Mutations in a minibinder against a DUF1858 domain-containing protein

The target was a DUF1858 domain-containing protein from Candidatus Beckwithbacteria.

Target sequence: MAKAKTAIKIGRKMNLAELVTVYPELVNVLMEDYGLHCVSCFAAGFDTLEEGAKIHGYDDKDIEKMVKRLNSLVK

Starting binder sequence: SPSPKEIREAAIFIEMHVDDTIMKSRYRLKQPDPDYDRIIEMIEFTLRMSREYAEEMRVAQSKKAERRASRAIARLEKHLAEVRKLAQ

Predicted complex (target, then binder):
Amino acid sequence: MAKAKTAIKIGRKMNLAELVTVYPELVNVLMEDYGLHCVSCFAAGFDTLEEGAKIHGYDDKDIEKMVKRLNSLVK
Amino acid sequence: SPSPKEIREAAIFIEMHVDDTIMKSRYRLKQPDPDYDRIIEMIEFTLRMSREYAEEMRVAQSKKAERRASRAIARLEKHLAEVRKLAQ
């Protein structure tokens, strides 16, 4: 069981497909807490986290809070 | 082989992916100087994946799921035609 790894910092410009590949445990948070169902979609690799969030109506302040929370969940 | 429930869920899944791609396409089309080639690439990728999943439904002989998936694919094909016209 691998418990320790170098944490990759999550940023608003991070590719959505990469984000959920690196941190599969975040899929449910993104879908259920933030309504970003696109993270499980074929086209996830065409969006950054910021783009996906803006499409779903989040503004820059919302995205900053989201990124902070996501980083806290993977530590 | 997949159960009837799994086949129905796959058809709903295809609808979700089609809806997601159309939403992203429309958002990007509203931006200044849209990158039509990238939008078309995304739509074509989703079409390829959706058709692949729909083949599973044809093999499983679920007429209801096949019709549902076919309707979703048709919506995306229509949208692609519209985007291609805008890109001219």

All structures and binding changes below were computed, with a predicted interface score standing in for laboratory measurement.

The first variant was H17→S/M23→F/F45→L. In binder helix 1, H17 had hydrogen-bonded to the backbone of target S40 and F42, and M23 had touched target I55; in helix 2, F45 had contacted target F42 and F46. Predicted affinity rose sharply, and this became the best design so far. S17 kept the F42 bond, L45 kept only the F46 contact, and F23 reached both I55 and H56. The broader aromatic contact may have helped, although no mutation was isolated.

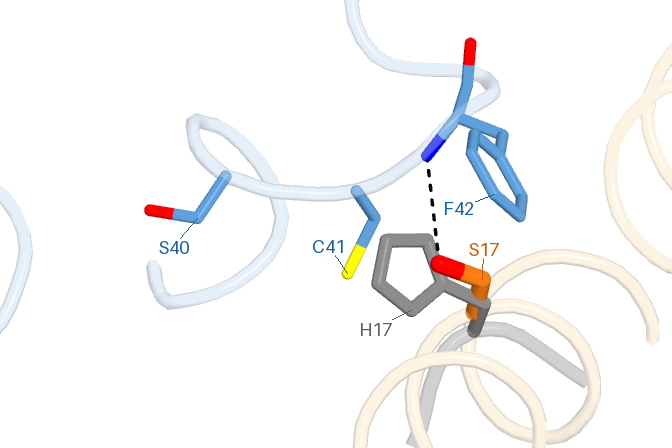
H17→S beside target S40, C41 and F42, with the old side chain gray, the new one orange and target residues blue. Each close-up shows one of several predicted models, with close polar atoms joined by dashes; only those that persist from model to model count as bonds in the text.

F13→I/S17→T/Y27→M altered two residues facing the target's F42 loop and one resting on its I55. The variant was predicted to bind far worse and had no reliable binding pose. Two β-branched side chains may have fitted poorly against the loop.

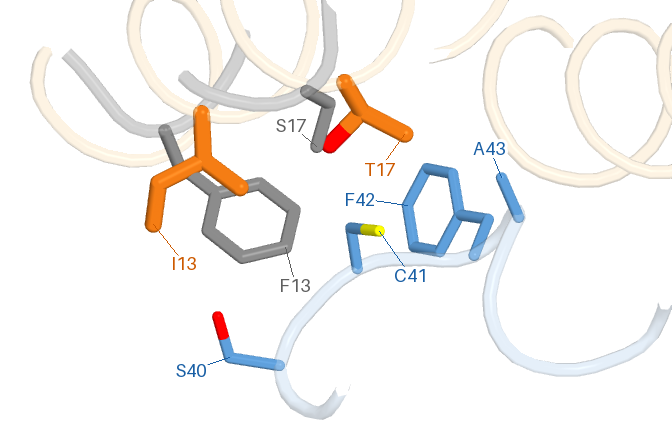
S17→T and F13→I near target S40 to A43.

In F13→M/M42→F, the original residues had touched target S40 and F42, and target A43 and F46, respectively. Predicted affinity fell steeply. M13 retained only target F42, while the new phenylalanine kept both of methionine's partners. Binder K24 and R28 lost their hydrogen bonds to the target backbone, suggesting that the rigid ring had shifted the interface.

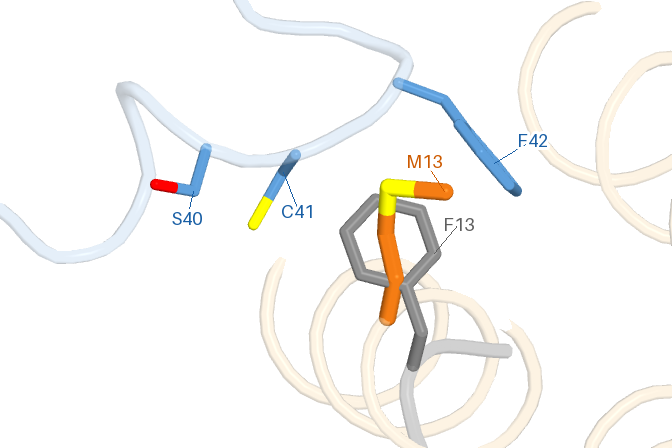
F13→M near target S40, C41 and F42.

F13→M/R28→A/R38→E repeated the methionine and removed two arginines that had hydrogen-bonded to the backbone of target F46; R28 had also formed a salt bridge with target D47. The combination was predicted to be very harmful, and no dependable complex emerged. Trading two positive charges for a negative one probably suited this acidic region poorly.

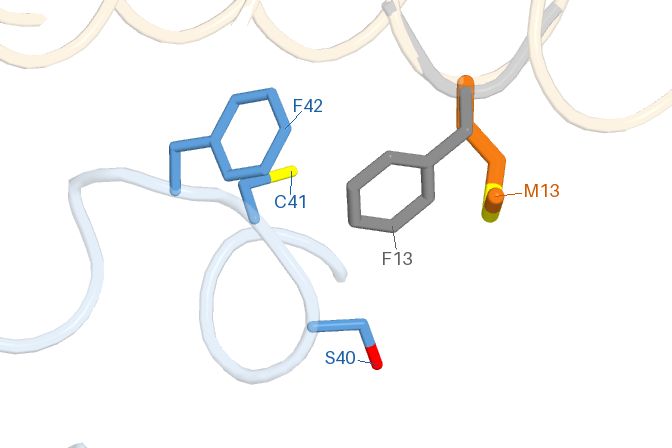
F13→M overlaid on the earlier pose, with target S40, C41 and F42.

S17→M/Y53→V changed two contacts with target F42, including serine's backbone hydrogen bond. It was far inferior by the score, with an uncertain pose. Methionine could not supply that side-chain bond, and valine may have been too short to replace tyrosine.

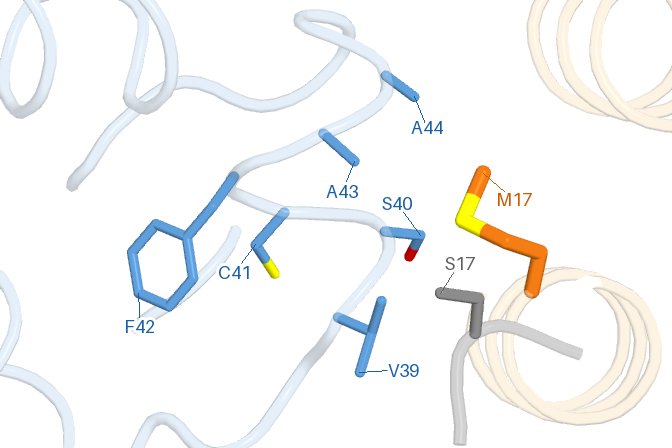
S17→M beside target V39 to A44.

S17→F/R28→L/L45→F placed hydrophobic residues at the sites that had bonded to target F42 and D47, and restored phenylalanine opposite target F46. Predicted affinity dropped greatly, and the binder could not be placed with confidence. The loss of both polar anchors was a plausible cause.

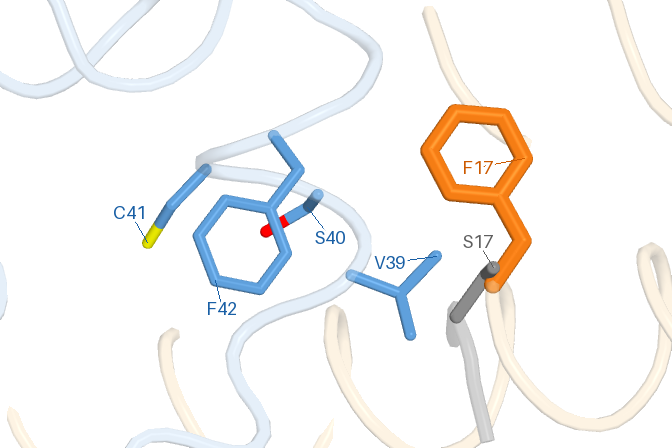
S17→F beside target V39 to F42.

Of the residues changed in M49→E/R58→G/A65→S, only M49 had a steady contact, with target F42. The set was predicted to be harmless but no improvement, and was not kept. E49 still touched that ring and the other two remained off the interface, so position 49 appeared to tolerate a polar side chain.

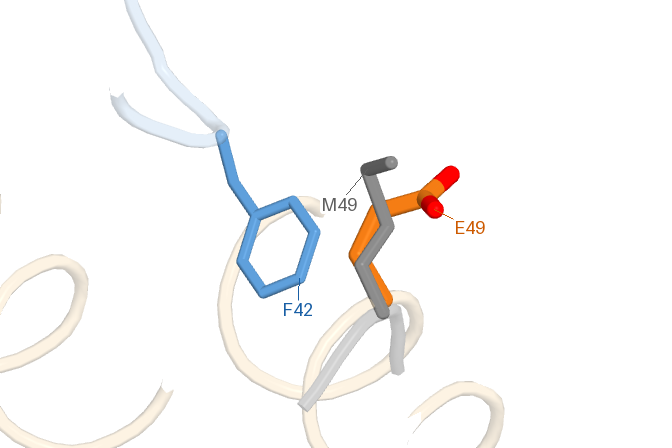
M49→E next to target F42.

F13→H/M49→Q replaced two hydrophobic neighbors of target F42, the first of which had also touched target S40. This variant was predicted to bind better and became the best design so far. Both new residues still contacted F42, joined by binder I14, and H13 hydrogen-bonded to the S40 backbone. Histidine's ability to both pack and bond may explain the gain, though Q49 could have contributed.

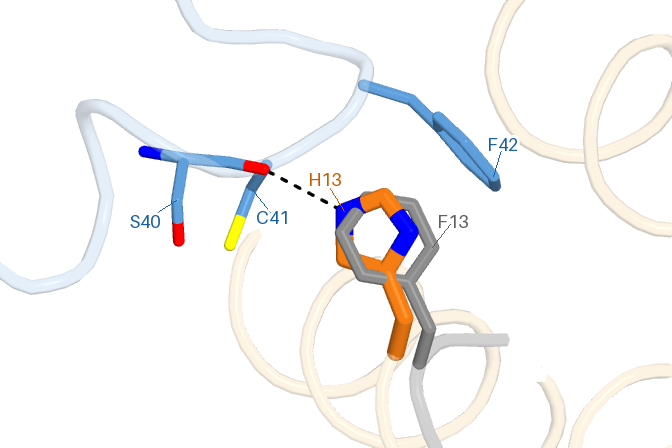
F13→H near target S40, C41 and F42.

R38→E/E41→Q changed two helix 2 residues lying against target F46. Predicted affinity fell a long way, with no trustworthy pose. As in the earlier variant containing E38, repulsion from nearby target D47 was a possible reason.

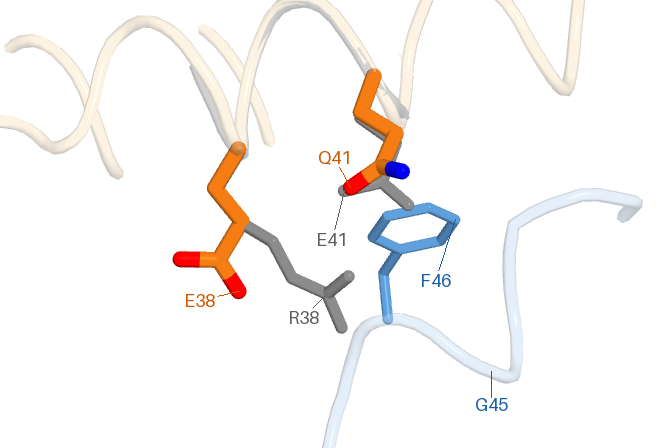
R38→E and E41→Q overlaid on the earlier pose, with target G45 and F46.

In I14→V/R38→L, isoleucine had touched target F42 and arginine target F46. Predicted affinity was essentially unchanged, and the pair was not adopted. Both contacts survived, suggesting that position 38 did not need a positive charge.

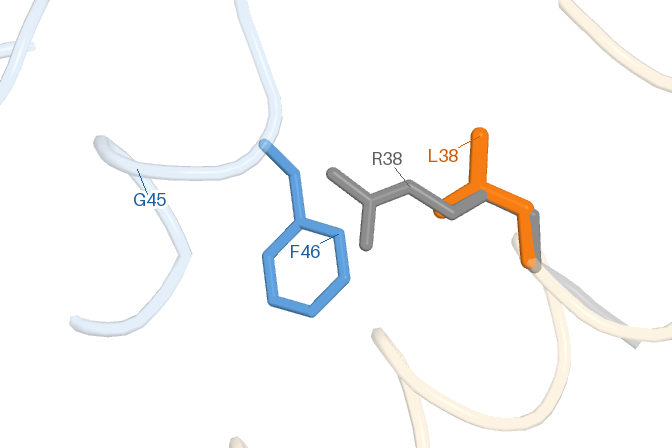
R38→L near target G45 and F46.

Y27→W/M42→F enlarged the residue on target I55 and the one against target A43 and F46. The pair was predicted to be very harmful and left the binding mode unresolved. This second setback with phenylalanine at binder position 42 pointed to limited room there, although tryptophan may also have interfered.

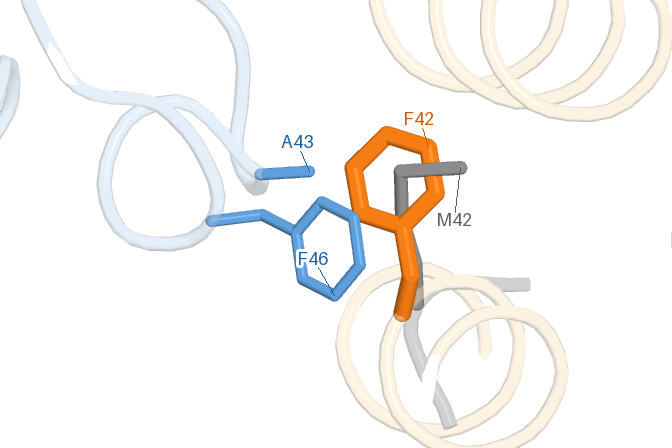
M42→F next to target A43 and F46.

R28→Q/T46→S replaced the partner of target D47 and a threonine that only grazed target F42 and A43. The variant was far inferior by the score and gave no convincing complex. Since the threonine had made so little contact, the missing salt bridge was the likelier cause.

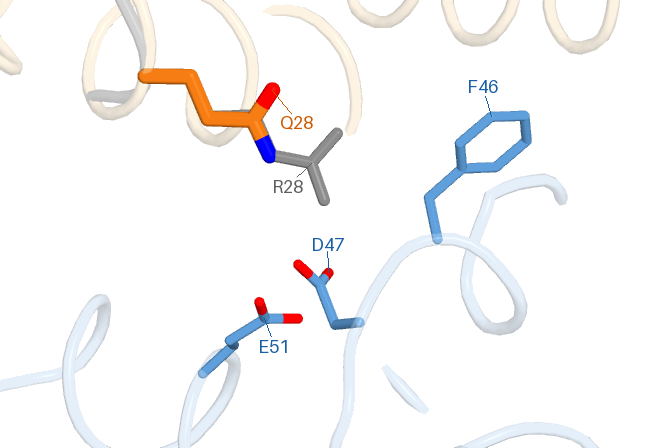
R28→Q overlaid on the earlier pose, with target F46, D47 and E51.

Y27→G/R38→E removed a ring from target I55 and reversed the charge beside target F46. Much weaker binding was predicted, without a reliable pose. Glycine offers no side chain for packing and tends to destabilize helices, which may have compounded any penalty from E38.

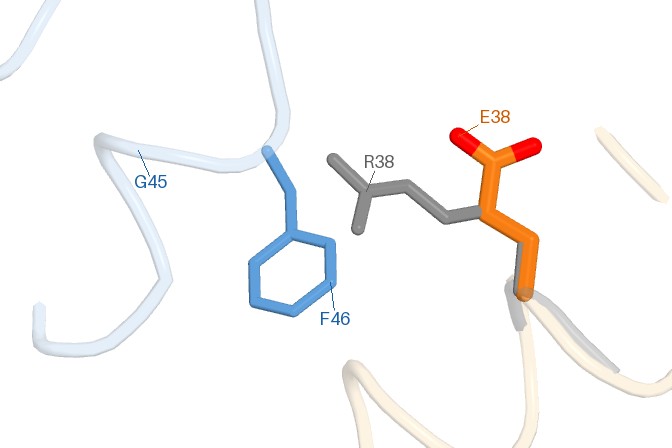
R38→E overlaid on the earlier pose, with target G45 and F46.

In K24→Y/L45→F, lysine had hydrogen-bonded to the backbone of target A43, formed a salt bridge with D47 and touched I55, while leucine had contacted target F46. Predicted affinity fell markedly. Y24 packed against target C38, D47, G52 and I55, and F45 reached target F42 and F46. The extra packing apparently could not replace lysine's polar bonds.

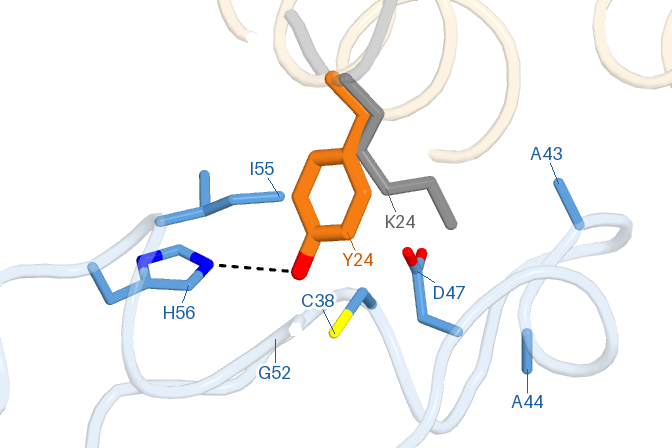
K24→Y among target C38, A43, A44, D47, G52, I55 and H56.

R28→N/Q49→F changed the arginine paired with target D47 and the glutamine on target F42. The variant was predicted to bind far worse, and its placement was uncertain. Short, neutral asparagine could not form the salt bridge, which again seemed the probable loss.

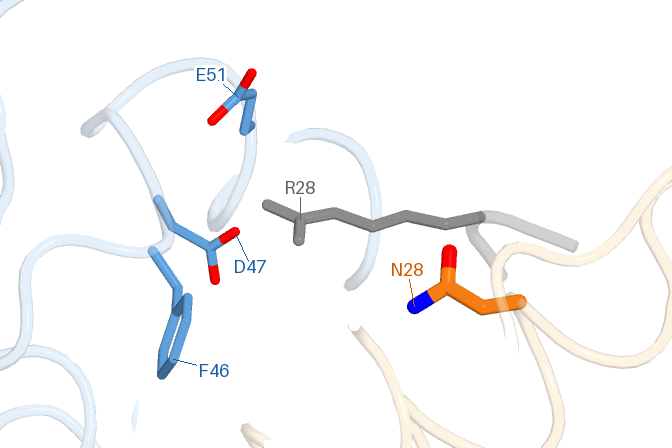
R28→N near target F46, D47 and E51.

R28→K/L45→F revisited the arginine bonded to target F46 and D47 and the leucine against F46. It was superior by the score and became the best design so far. K28 gave up the backbone hydrogen bond but kept the salt bridge, and F45 contacted both target F42 and F46. Charge thus appeared to be the main requirement at 28, and the earlier setbacks with F45 probably came from its companion mutations.

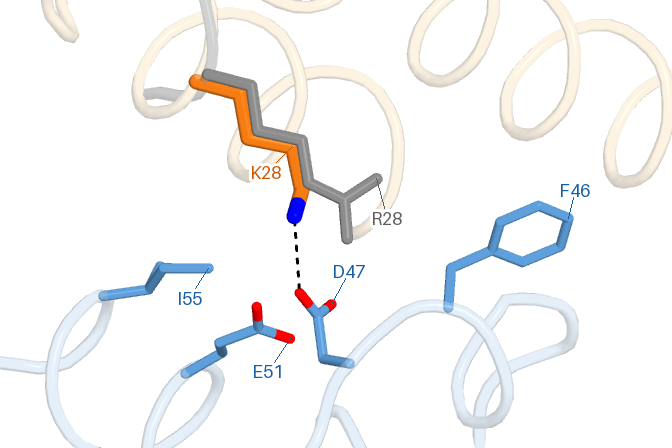
R28→K near target F46, D47, E51 and I55.

Y27→Q/M42→E/Q49→H altered contacts with target I55, with A43 and F46, and with F42, respectively. Predicted affinity fell heavily, and no credible pose remained. Putting a charge against the nonpolar A43 and F46 was probably costly, as was losing the ring on I55.

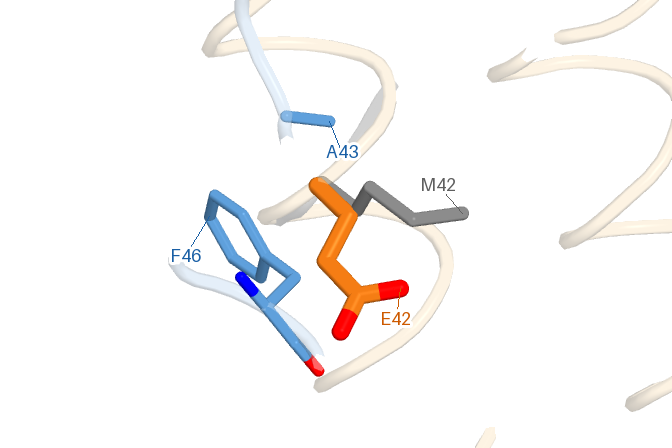
M42→E overlaid on the earlier pose, with target A43 and F46.

In I14→L/F23→V/Q49→F, the first and third residues had touched target F42, and F23 had covered target I55 and H56. The combination was predicted to be harmful. F49 kept its contact, but L14 only brushed F42, and V23 lost H56 and scarcely reached I55. Reduced packing was the likely explanation.

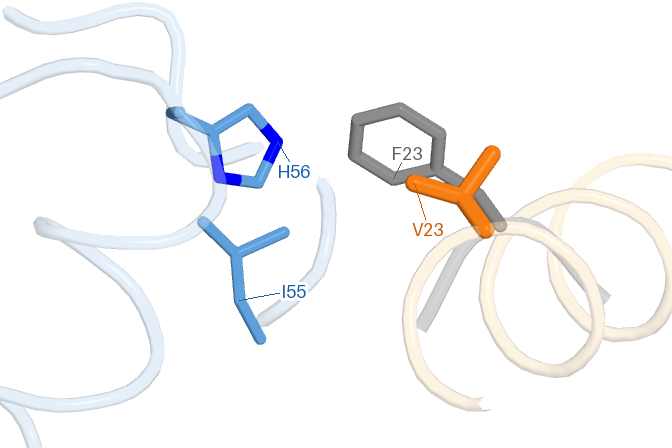
F23→V near target I55 and H56.

S17→P/F45→M changed the serine bonded to the backbone of target F42 and the ring contacting target F42 and F46. Far poorer binding was predicted, with no well-defined pose. Proline removed the hydroxyl and probably distorted helix 1, while methionine gave up aromatic packing.

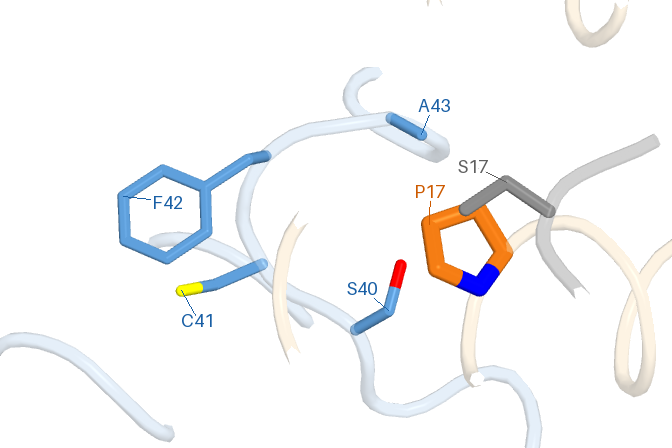
S17→P beside target S40 to A43.

The best design overall was the R28→K/L45→F variant, which had a confidently modelled interface and was predicted to bind far better than the start. With F45 restored, its net changes were F13→H/H17→S/M23→F/R28→K/M49→Q.

Final binder sequence: SPSPKEIREAAIHIEMSVDDTIFKSRYKLKQPDPDYDRIIEMIEFTLRQSREYAEEMRVAQSKKAERRASRAIARLEKHLAEVRKLAQ

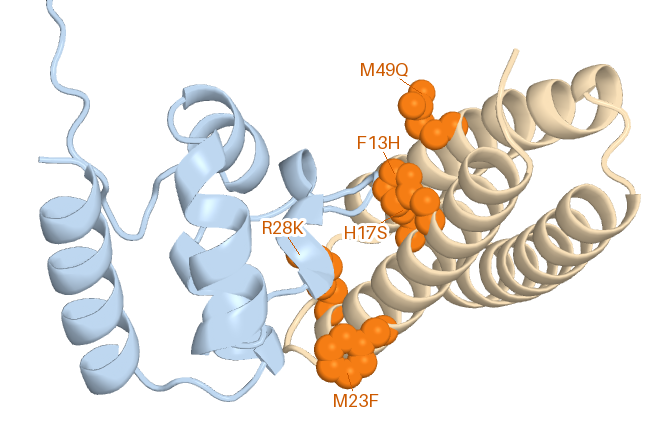
The final complex, with the target pale blue, the binder pale orange and side chains that differ from the start as orange spheres.

The predictions favored a binder that surrounded the target's F42 and F46 rings while making polar bonds to the adjoining backbone and D47. Binder H13 and S17 supplied hydrogen bonds to the backbone of target S40 and F42, and positive residues at 24 and 28 paired with D47. Flexible M42 and aromatic F45 suited target F46, with F45 also joining I14, Q49 and Y53 around target F42. Binder F23 covered target I55 and H56, and Y27 added a second ring on I55. Position 49 tolerated polar residues, and position 38 accepted leucine.

Because mutations came in groups, individual penalties remained inferences. The predictions argued against losing the charge at binder positions 24 or 28, placing glutamate at 38, putting phenylalanine or glutamate at 42, shrinking F23, replacing Y27, or exchanging S17 for threonine, proline or a large hydrophobic residue.